Antibody substitutions against translation initiation factor IF-1

A phenylalanine on one strand of translation initiation factor IF-1 lay where the two chains of an antibody Fv met the target, with loops from both resting against it. The heavy-chain loops also covered an acidic stretch near the target's N-terminus, while the light-chain loops reached basic residues and a proline-rich tail.

Target sequence: MSKEDMIELEGVVIEMLPESRFRVRLDNNMEILAYGSGKMKMHRIRVLLGDRVTVEMSPYDLTKGRINFRHPTANPGAGPRPSHHHRR

Starting antibody: VH: QVQLVQSGAEVKKPGASVKVSCKASGYNIELKEVHWVRQAPGQGLEWMGRIFPLGNVVKYAPRLQDRVTMTRDTSTSTVYMELSSLRSEDTAVYYCARQAKLSMGYWGQGTTVTVSS VL: DVVMTQSPLSLPVTLGQPASISCKSSQSLDEDSGEILLNWFQQRPGQSPRRLIYWASKRARGVPDRFSGSGSGTDFTLKISRVEAEDVGVYYCMQNYYFPGTFGQGTRLEIK

In silico complex, binder last:
Amino acid sequence: MSKEDMIELEGVVIEMLPESRFRVRLDNNMEILAYGSGKMKMHRIRVLLGDRVTVEMSPYDLTKGRINFRHPTANPGAGPRPSHHHRR
Amino acid sequence: QVQLVQSGAEVKKPGASVKVSCKASGYNIELKEVHWVRQAPGQGLEWMGRIFPLGNVVKYAPRLQDRVTMTRDTSTSTVYMELSSLRSEDTAVYYCARQAKLSMGYWGQGTTVTVSS
Amino acid sequence: DVVMTQSPLSLPVTLGQPASISCKSSQSLDEDSGEILLNWFQQRPGQSPRRLIYWASKRARGVPDRFSGSGSGTDFTLKISRVEAEDVGVYYCMQNYYFPGTFGQGTRLEIK
């Protein structure tokens, strides 16, 4: 099973958990345990409560997923965004 | 190997509806999202919407959301796009495309829909 | 909606010469959110679009290495190092970071 067979779903972070884990409510109303990708950790991308994310899930375990993307805020025209070094 | 095979060309009158099918093979259609994109004659590409994996969640382009419906039939491995209240501006080639790498990695052959009186 | 502006809109090129296509977005696509969701598609005459580049710079499977993508923020470029006859067609950039996803208007590449 290659990485291209993974499921990608969008959702919202509803709980921050220890050790870079998150509870995510997917748009299909599933709740899953998610963790940050290695690339996101390497680039120090912070995921916060309320962020919209894309999670990559194995078809063999639909209770867990890896956050591979953080989407823009609900107001994409709201002006400059913080850099990866100046998050609030 | 992934293939997307679409239904044949259609000619419709203004005010009618069209339902284009996209039959998938080479993967489980419940596991990947499918996008629909159209292209009017001589024009560029317009994103119409997508249907998400695992259930019936959809997101439609705001310009079309009142007229478009996207559905999935897992028993026939087929995704559908239905566009209602057709106008001449809806004349286009309609494409389905399966997501890969957060992008549209596999495309159907296209379905020509002509709306004329 | 995010506007994707391509230039040039028509690109005549001599066989074997390089080609370069610009794509500019009305909003930054690089907010340190992970991969940059900027894609390039090729549409040969009479055919469906075909993905060339995803994540701004990654070549899709089966795409020759003469195609390359680059850029960040609002400015992106598709380059063809040596144009071949089979490269004739229309090239589209597309962003899928902001809702809704949007395409550039297309660049028609022709052999002169």

Residues were numbered sequentially along each chain, not by an antibody convention. All structures were modeled, and each verdict on binding was a prediction drawn from the modeled interface rather than a measurement. Every mutant was compared with the incumbent, the best design up to that point.

Heavy-chain L31->Y, in CDR-H1, was predicted to be neutral. The tyrosine lay against target I7 and P59 just as the leucine had, so the larger ring found no new partner. Elsewhere, heavy-chain R98 gained a salt bridge to target E4, and light-chain S33 lost a backbone hydrogen bond to target R70. The starting design remained the incumbent.

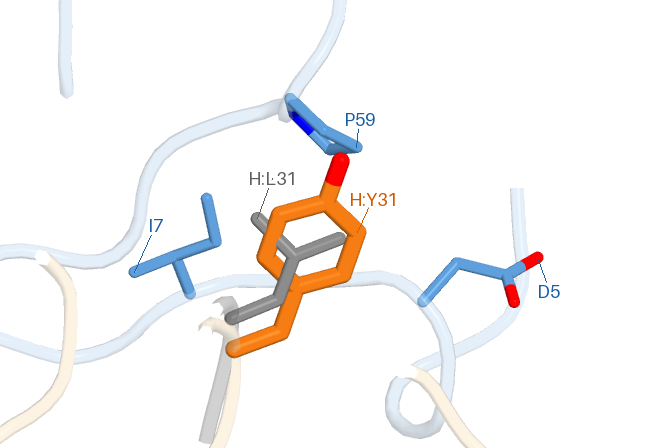
Heavy-chain L31->Y is shown with the old side chain in gray, the new one in orange, and target D5, I7 and P59 in blue. These views use one predicted model apiece and draw its polar contacts as dashes; the text follows the consensus of the predictions, so the two can differ.

Heavy-chain K32->R together with light-chain D32->S was disfavored by the calculation. The lysine had hydrogen-bonded to the backbone of target E4 and M6, while the aspartate, in CDR-L1, had bonded to target H84 and, through its own backbone, to R70. The mutant could not be placed reliably, and the loss could not be assigned to either substitution.

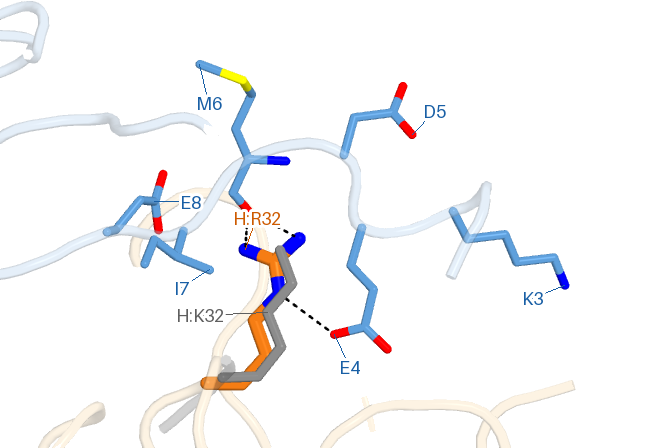
Heavy-chain K32->R is shown beside the target stretch from K3 to E8.

Light-chain D32->T, made alone, was predicted to be deleterious. No dependable model showed what became of the bonds to target R70 and H84. Threonine is uncharged and branched close to the backbone, and either property may have suited this basic patch poorly.

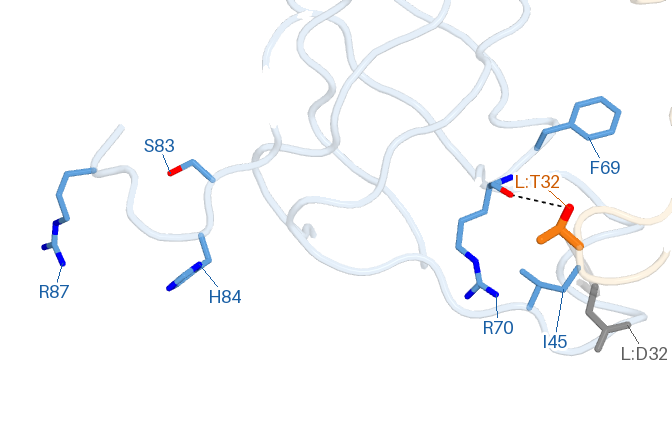
Light-chain D32->T appears near target I45, R70 and H84.

The pairing of heavy-chain L54->I with light-chain E35->P was strongly disfavored. In the incumbent, the CDR-H2 leucine touched target I7 and made a backbone hydrogen bond to N28, and the CDR-L1 glutamate formed a salt bridge with target K39. Proline removes that charge and constrains the backbone, so it may have distorted the loop, but the mutant's pose was uncertain and the isoleucine could also have contributed.

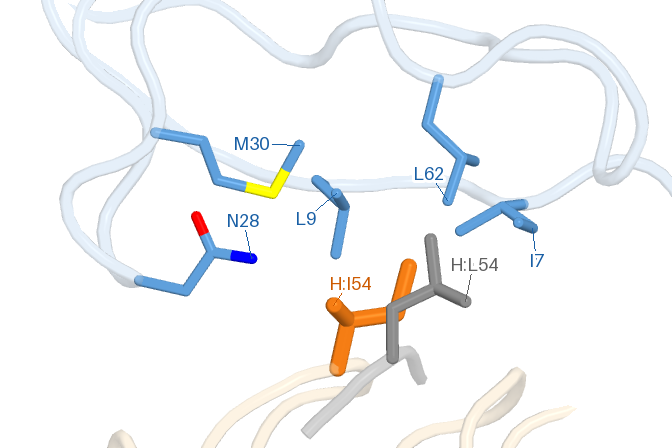
Heavy-chain L54->I is drawn with target I7, L9 and N28.

Light-chain E35->W was predicted to be strongly deleterious. Tryptophan could not keep the salt bridge to target K39, and no trustworthy pose emerged to show what it did instead. One possibility was that a broad, rigid ring did not fit where a slender, flexible side chain had lain.

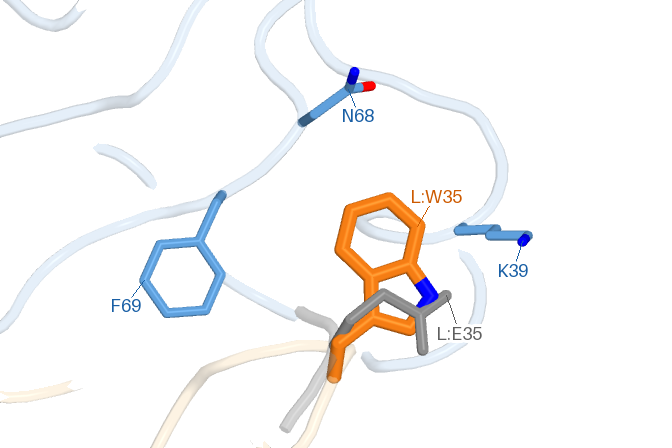
Light-chain E35->W is shown near target K39, N68 and F69.

For heavy-chain L54->D, the calculation was heavily unfavorable, and the starting design stayed in place. The leucine had offered a nonpolar surface to target I7. A carboxylate there would plausibly be costly to strip of water, especially beside an acidic region, although the mutant gave no reliable structure to check this against.

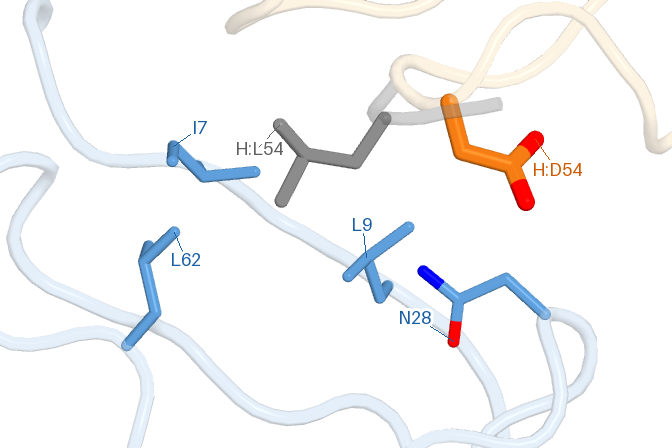
Heavy-chain L54->D is laid onto the earlier design's pose beside target I7, L9, N28 and L62.

Light-chain Y98->F, in CDR-L3, came out neutral in the calculation and was not kept. The tyrosine had rested on target P72 and P76, whereas the phenylalanine, in a shifted pose, retained only P72. Aromatic rings stack well on prolines, and the result suggested that the hydroxyl was dispensable.

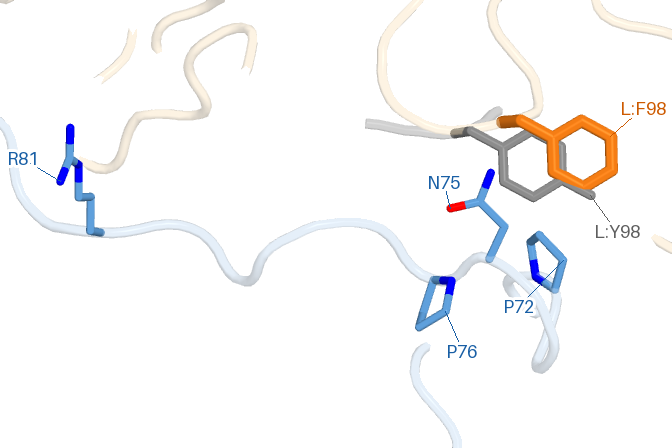
Light-chain Y98->F appears with target P72, N75 and P76.

Light-chain S33->Q left predicted binding essentially unchanged and was set aside. The serine had touched target F69 and R70 and hydrogen-bonded to the R70 backbone, while the glutamine merely leaned on R70. Those serine contacts therefore seemed to contribute little, or to be easily offset.

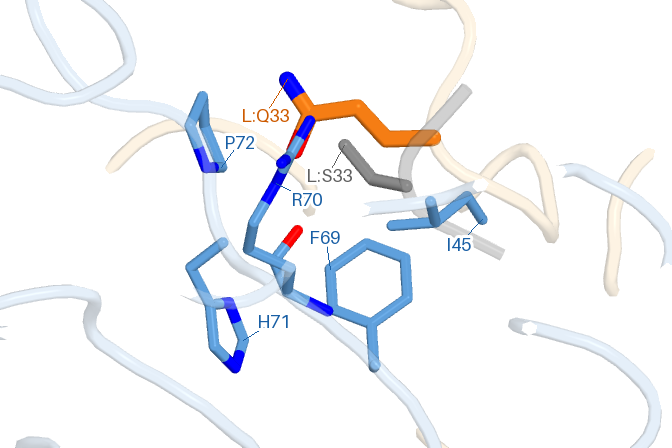
Light-chain S33->Q is drawn beside target F69, R70 and P72.

Heavy-chain V57->Y, in CDR-H2, was predicted to be neutral. The valine had sat against target D27 and N28, and the tyrosine reached N28 and P82 as the pose moved. Neighboring heavy-chain residues picked up target P80, R81 and S83, while heavy-chain L54 lost its bond to target N28. Contacts with a probably flexible tail may have been worth little, and the incumbent stood.

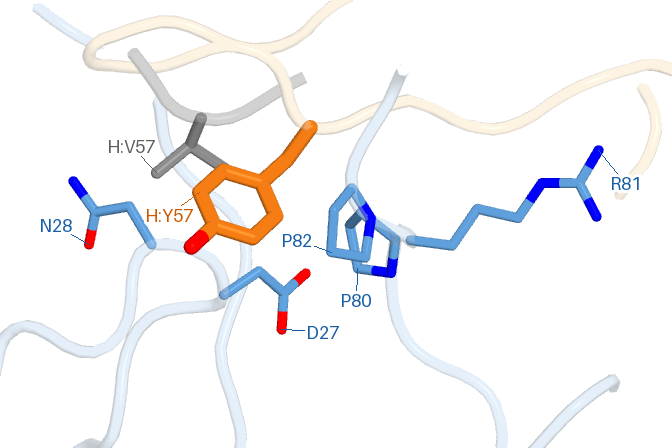
Heavy-chain V57->Y is shown with target D27, N28 and P82.

Light-chain D32->E was neither favored nor disfavored, so the aspartate stayed. The glutamate gave up the contacts with target H84 but lay against I45 and formed a salt bridge with R70, and light-chain R61 gained one with target E4. Set beside the threonine result, this suggested that a negative charge mattered more here than side-chain length.

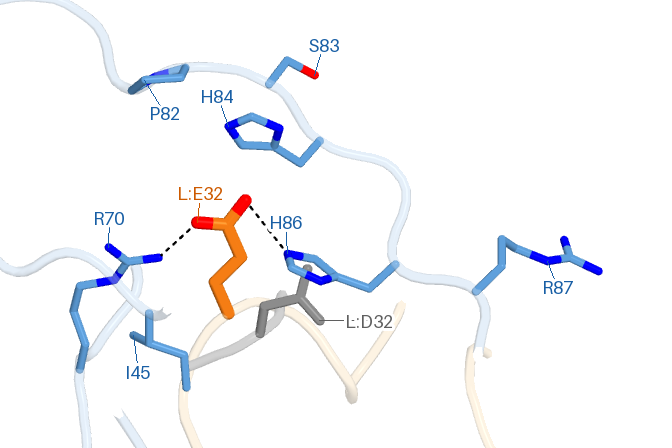
Light-chain D32->E appears among target I45, R70 and H84.

Heavy-chain E33->Y, in CDR-H1, was predicted to be strongly beneficial, and this mutant became the incumbent. The glutamate had only grazed target E8. The tyrosine lay along target E8 and L9 and hydrogen-bonded to the backbone of E10. As the pose shifted, heavy-chain K32 and K101 gained hydrogen bonds to target D5 and E8, respectively, heavy-chain F52 moved from target E10 to I7, and heavy-chain P53 left target I7 and L9. The likely explanation was that a negative charge facing an acidic strand had given way to a ring able both to cover the strand and to bond with it.

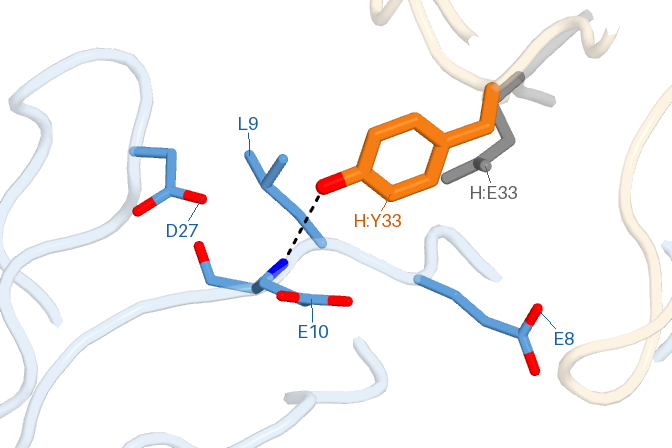
Heavy-chain E33->Y is shown against target E8, L9, E10 and D27.

Heavy-chain L31->Y, now made alongside heavy-chain Y33, was favored by the calculation and carried forward. In this background the leucine touched only target I7. With a further shift in pose, the tyrosine spread over target D5, M6, I7 and P59, and its backbone paired with that of E8. Heavy-chain K32 exchanged target D5 for K3 and E4, and heavy-chain Y33 added packing against target E10. Since the same substitution had earlier been neutral, its value apparently depended on how the neighboring tyrosine seated the loop.

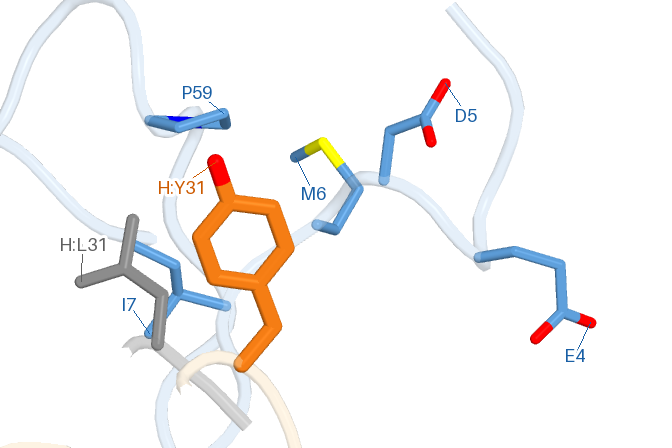
Heavy-chain L31->Y is drawn with target D5, M6, I7 and P59.

Combining heavy-chain Y31->L with light-chain S33->D was predicted to be strongly deleterious, and the incumbent was retained. The restored leucine reached only target I7. The aspartate lost the serine's contacts with target F69 and R70 and scarcely brushed H43 and I45, while light-chain D32 lost its backbone bond to target R70. Undoing the preceding gain probably explained part of the drop. Its size hinted at a further cost from the aspartate, which was not tested alone.

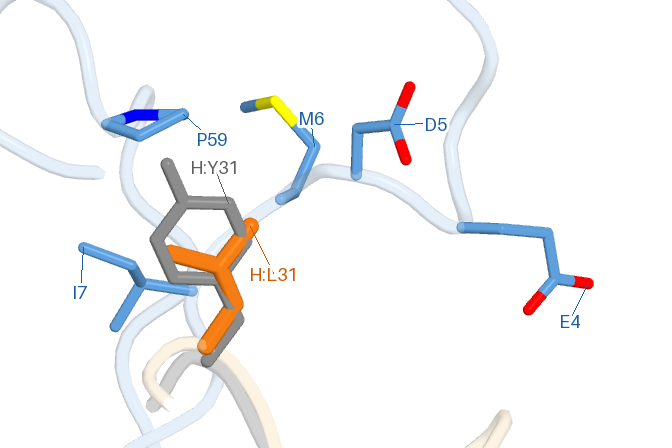
Heavy-chain Y31->L appears beside target D5, M6, I7 and P59.

Light-chain G34->Y and E35->K, made together, were predicted to be beneficial and both entered the incumbent. The glycine had hardly reached target I45, whereas the tyrosine nestled against I45 and the helical residues K39, M40 and H43. The lysine lost the salt bridge to target K39 but stayed against F69 and hydrogen-bonded to the N68 backbone. CDR-L3 gained contacts with target N75, while light-chain D32 and S33 lost hydrogen bonds to target R70. Neither substitution could be credited alone, but the salt bridge was evidently dispensable in this setting.

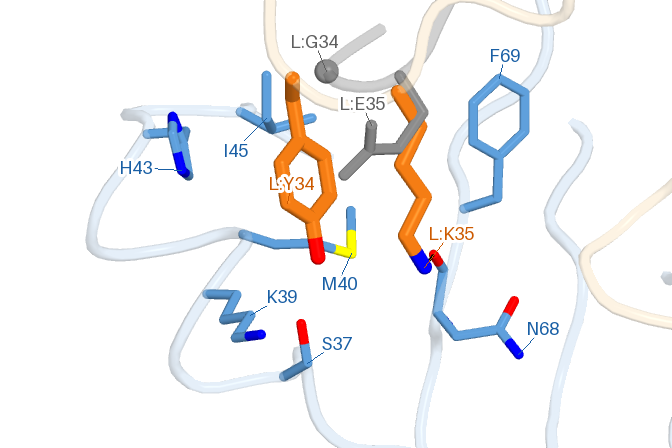
Light-chain G34->Y and E35->K are shown with target K39, M40, H43, I45, N68 and F69.

Light-chain Q27->W was computed to be neutral and was not adopted. The glutamine had touched target P76, and the tryptophan extended that contact to G77 and A78. Light-chain V2 and Y34 gained contacts with target P76 and N68, respectively, but CDR-L3 lost its hold on target N75, so the changes may simply have canceled.

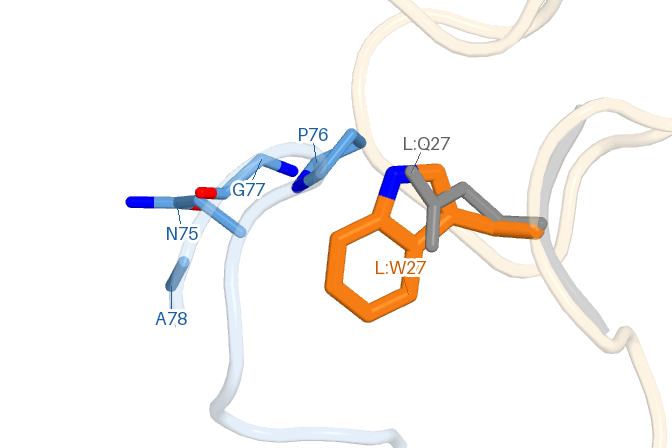
Light-chain Q27->W is drawn near target N75, P76, G77 and A78.

The best design overall carried heavy-chain L31->Y and E33->Y with light-chain G34->Y and E35->K. It was predicted to bind far better than the starting antibody, and its interface was modeled with confidence.

Final antibody: VH: QVQLVQSGAEVKKPGASVKVSCKASGYNIEYKYVHWVRQAPGQGLEWMGRIFPLGNVVKYAPRLQDRVTMTRDTSTSTVYMELSSLRSEDTAVYYCARQAKLSMGYWGQGTTVTVSS VL: DVVMTQSPLSLPVTLGQPASISCKSSQSLDEDSYKILLNWFQQRPGQSPRRLIYWASKRARGVPDRFSGSGSGTDFTLKISRVEAEDVGVYYCMQNYYFPGTFGQGTRLEIK

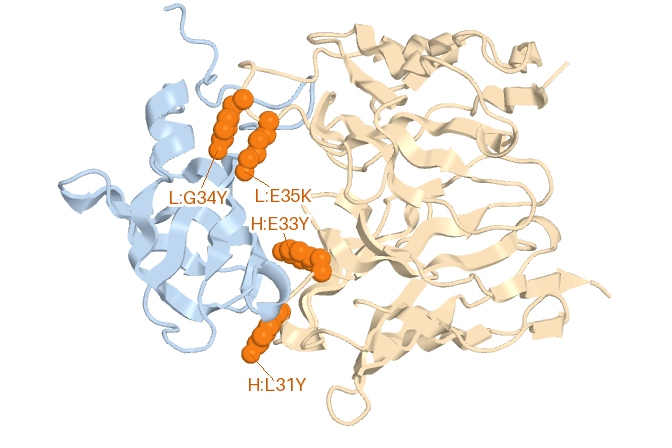
The whole final complex is shown with the target in pale blue, the antibody in pale orange, and the side chains that differ from the start as orange spheres.

Along the target's acidic N-terminal stretch, the predictions favored tyrosines at heavy-chain positions 31 and 33, with the first helping only once the second was present. Around them, heavy-chain K32 bonded to the target backbone, and heavy-chain R50 and R98 paired with target E10 and E4. Target F69 was enclosed by heavy-chain L102 and light-chain K35, L37 and Y97. On the basic side, the predictions favored an acidic residue at light-chain 32 near target R70, and a tyrosine at light-chain 34 against the helix, accompanied by lysine at 35. Either tyrosine or phenylalanine served at light-chain 98.

The calculation argued against acidic side chains at heavy-chain 33 and 54, threonine at light-chain 32 and tryptophan at light-chain 35. Proline at light-chain 35 and aspartate at light-chain 33 were suspect, though each was seen only in a pair. Larger aromatic residues that reached farther along the target's tail brought no predicted gain.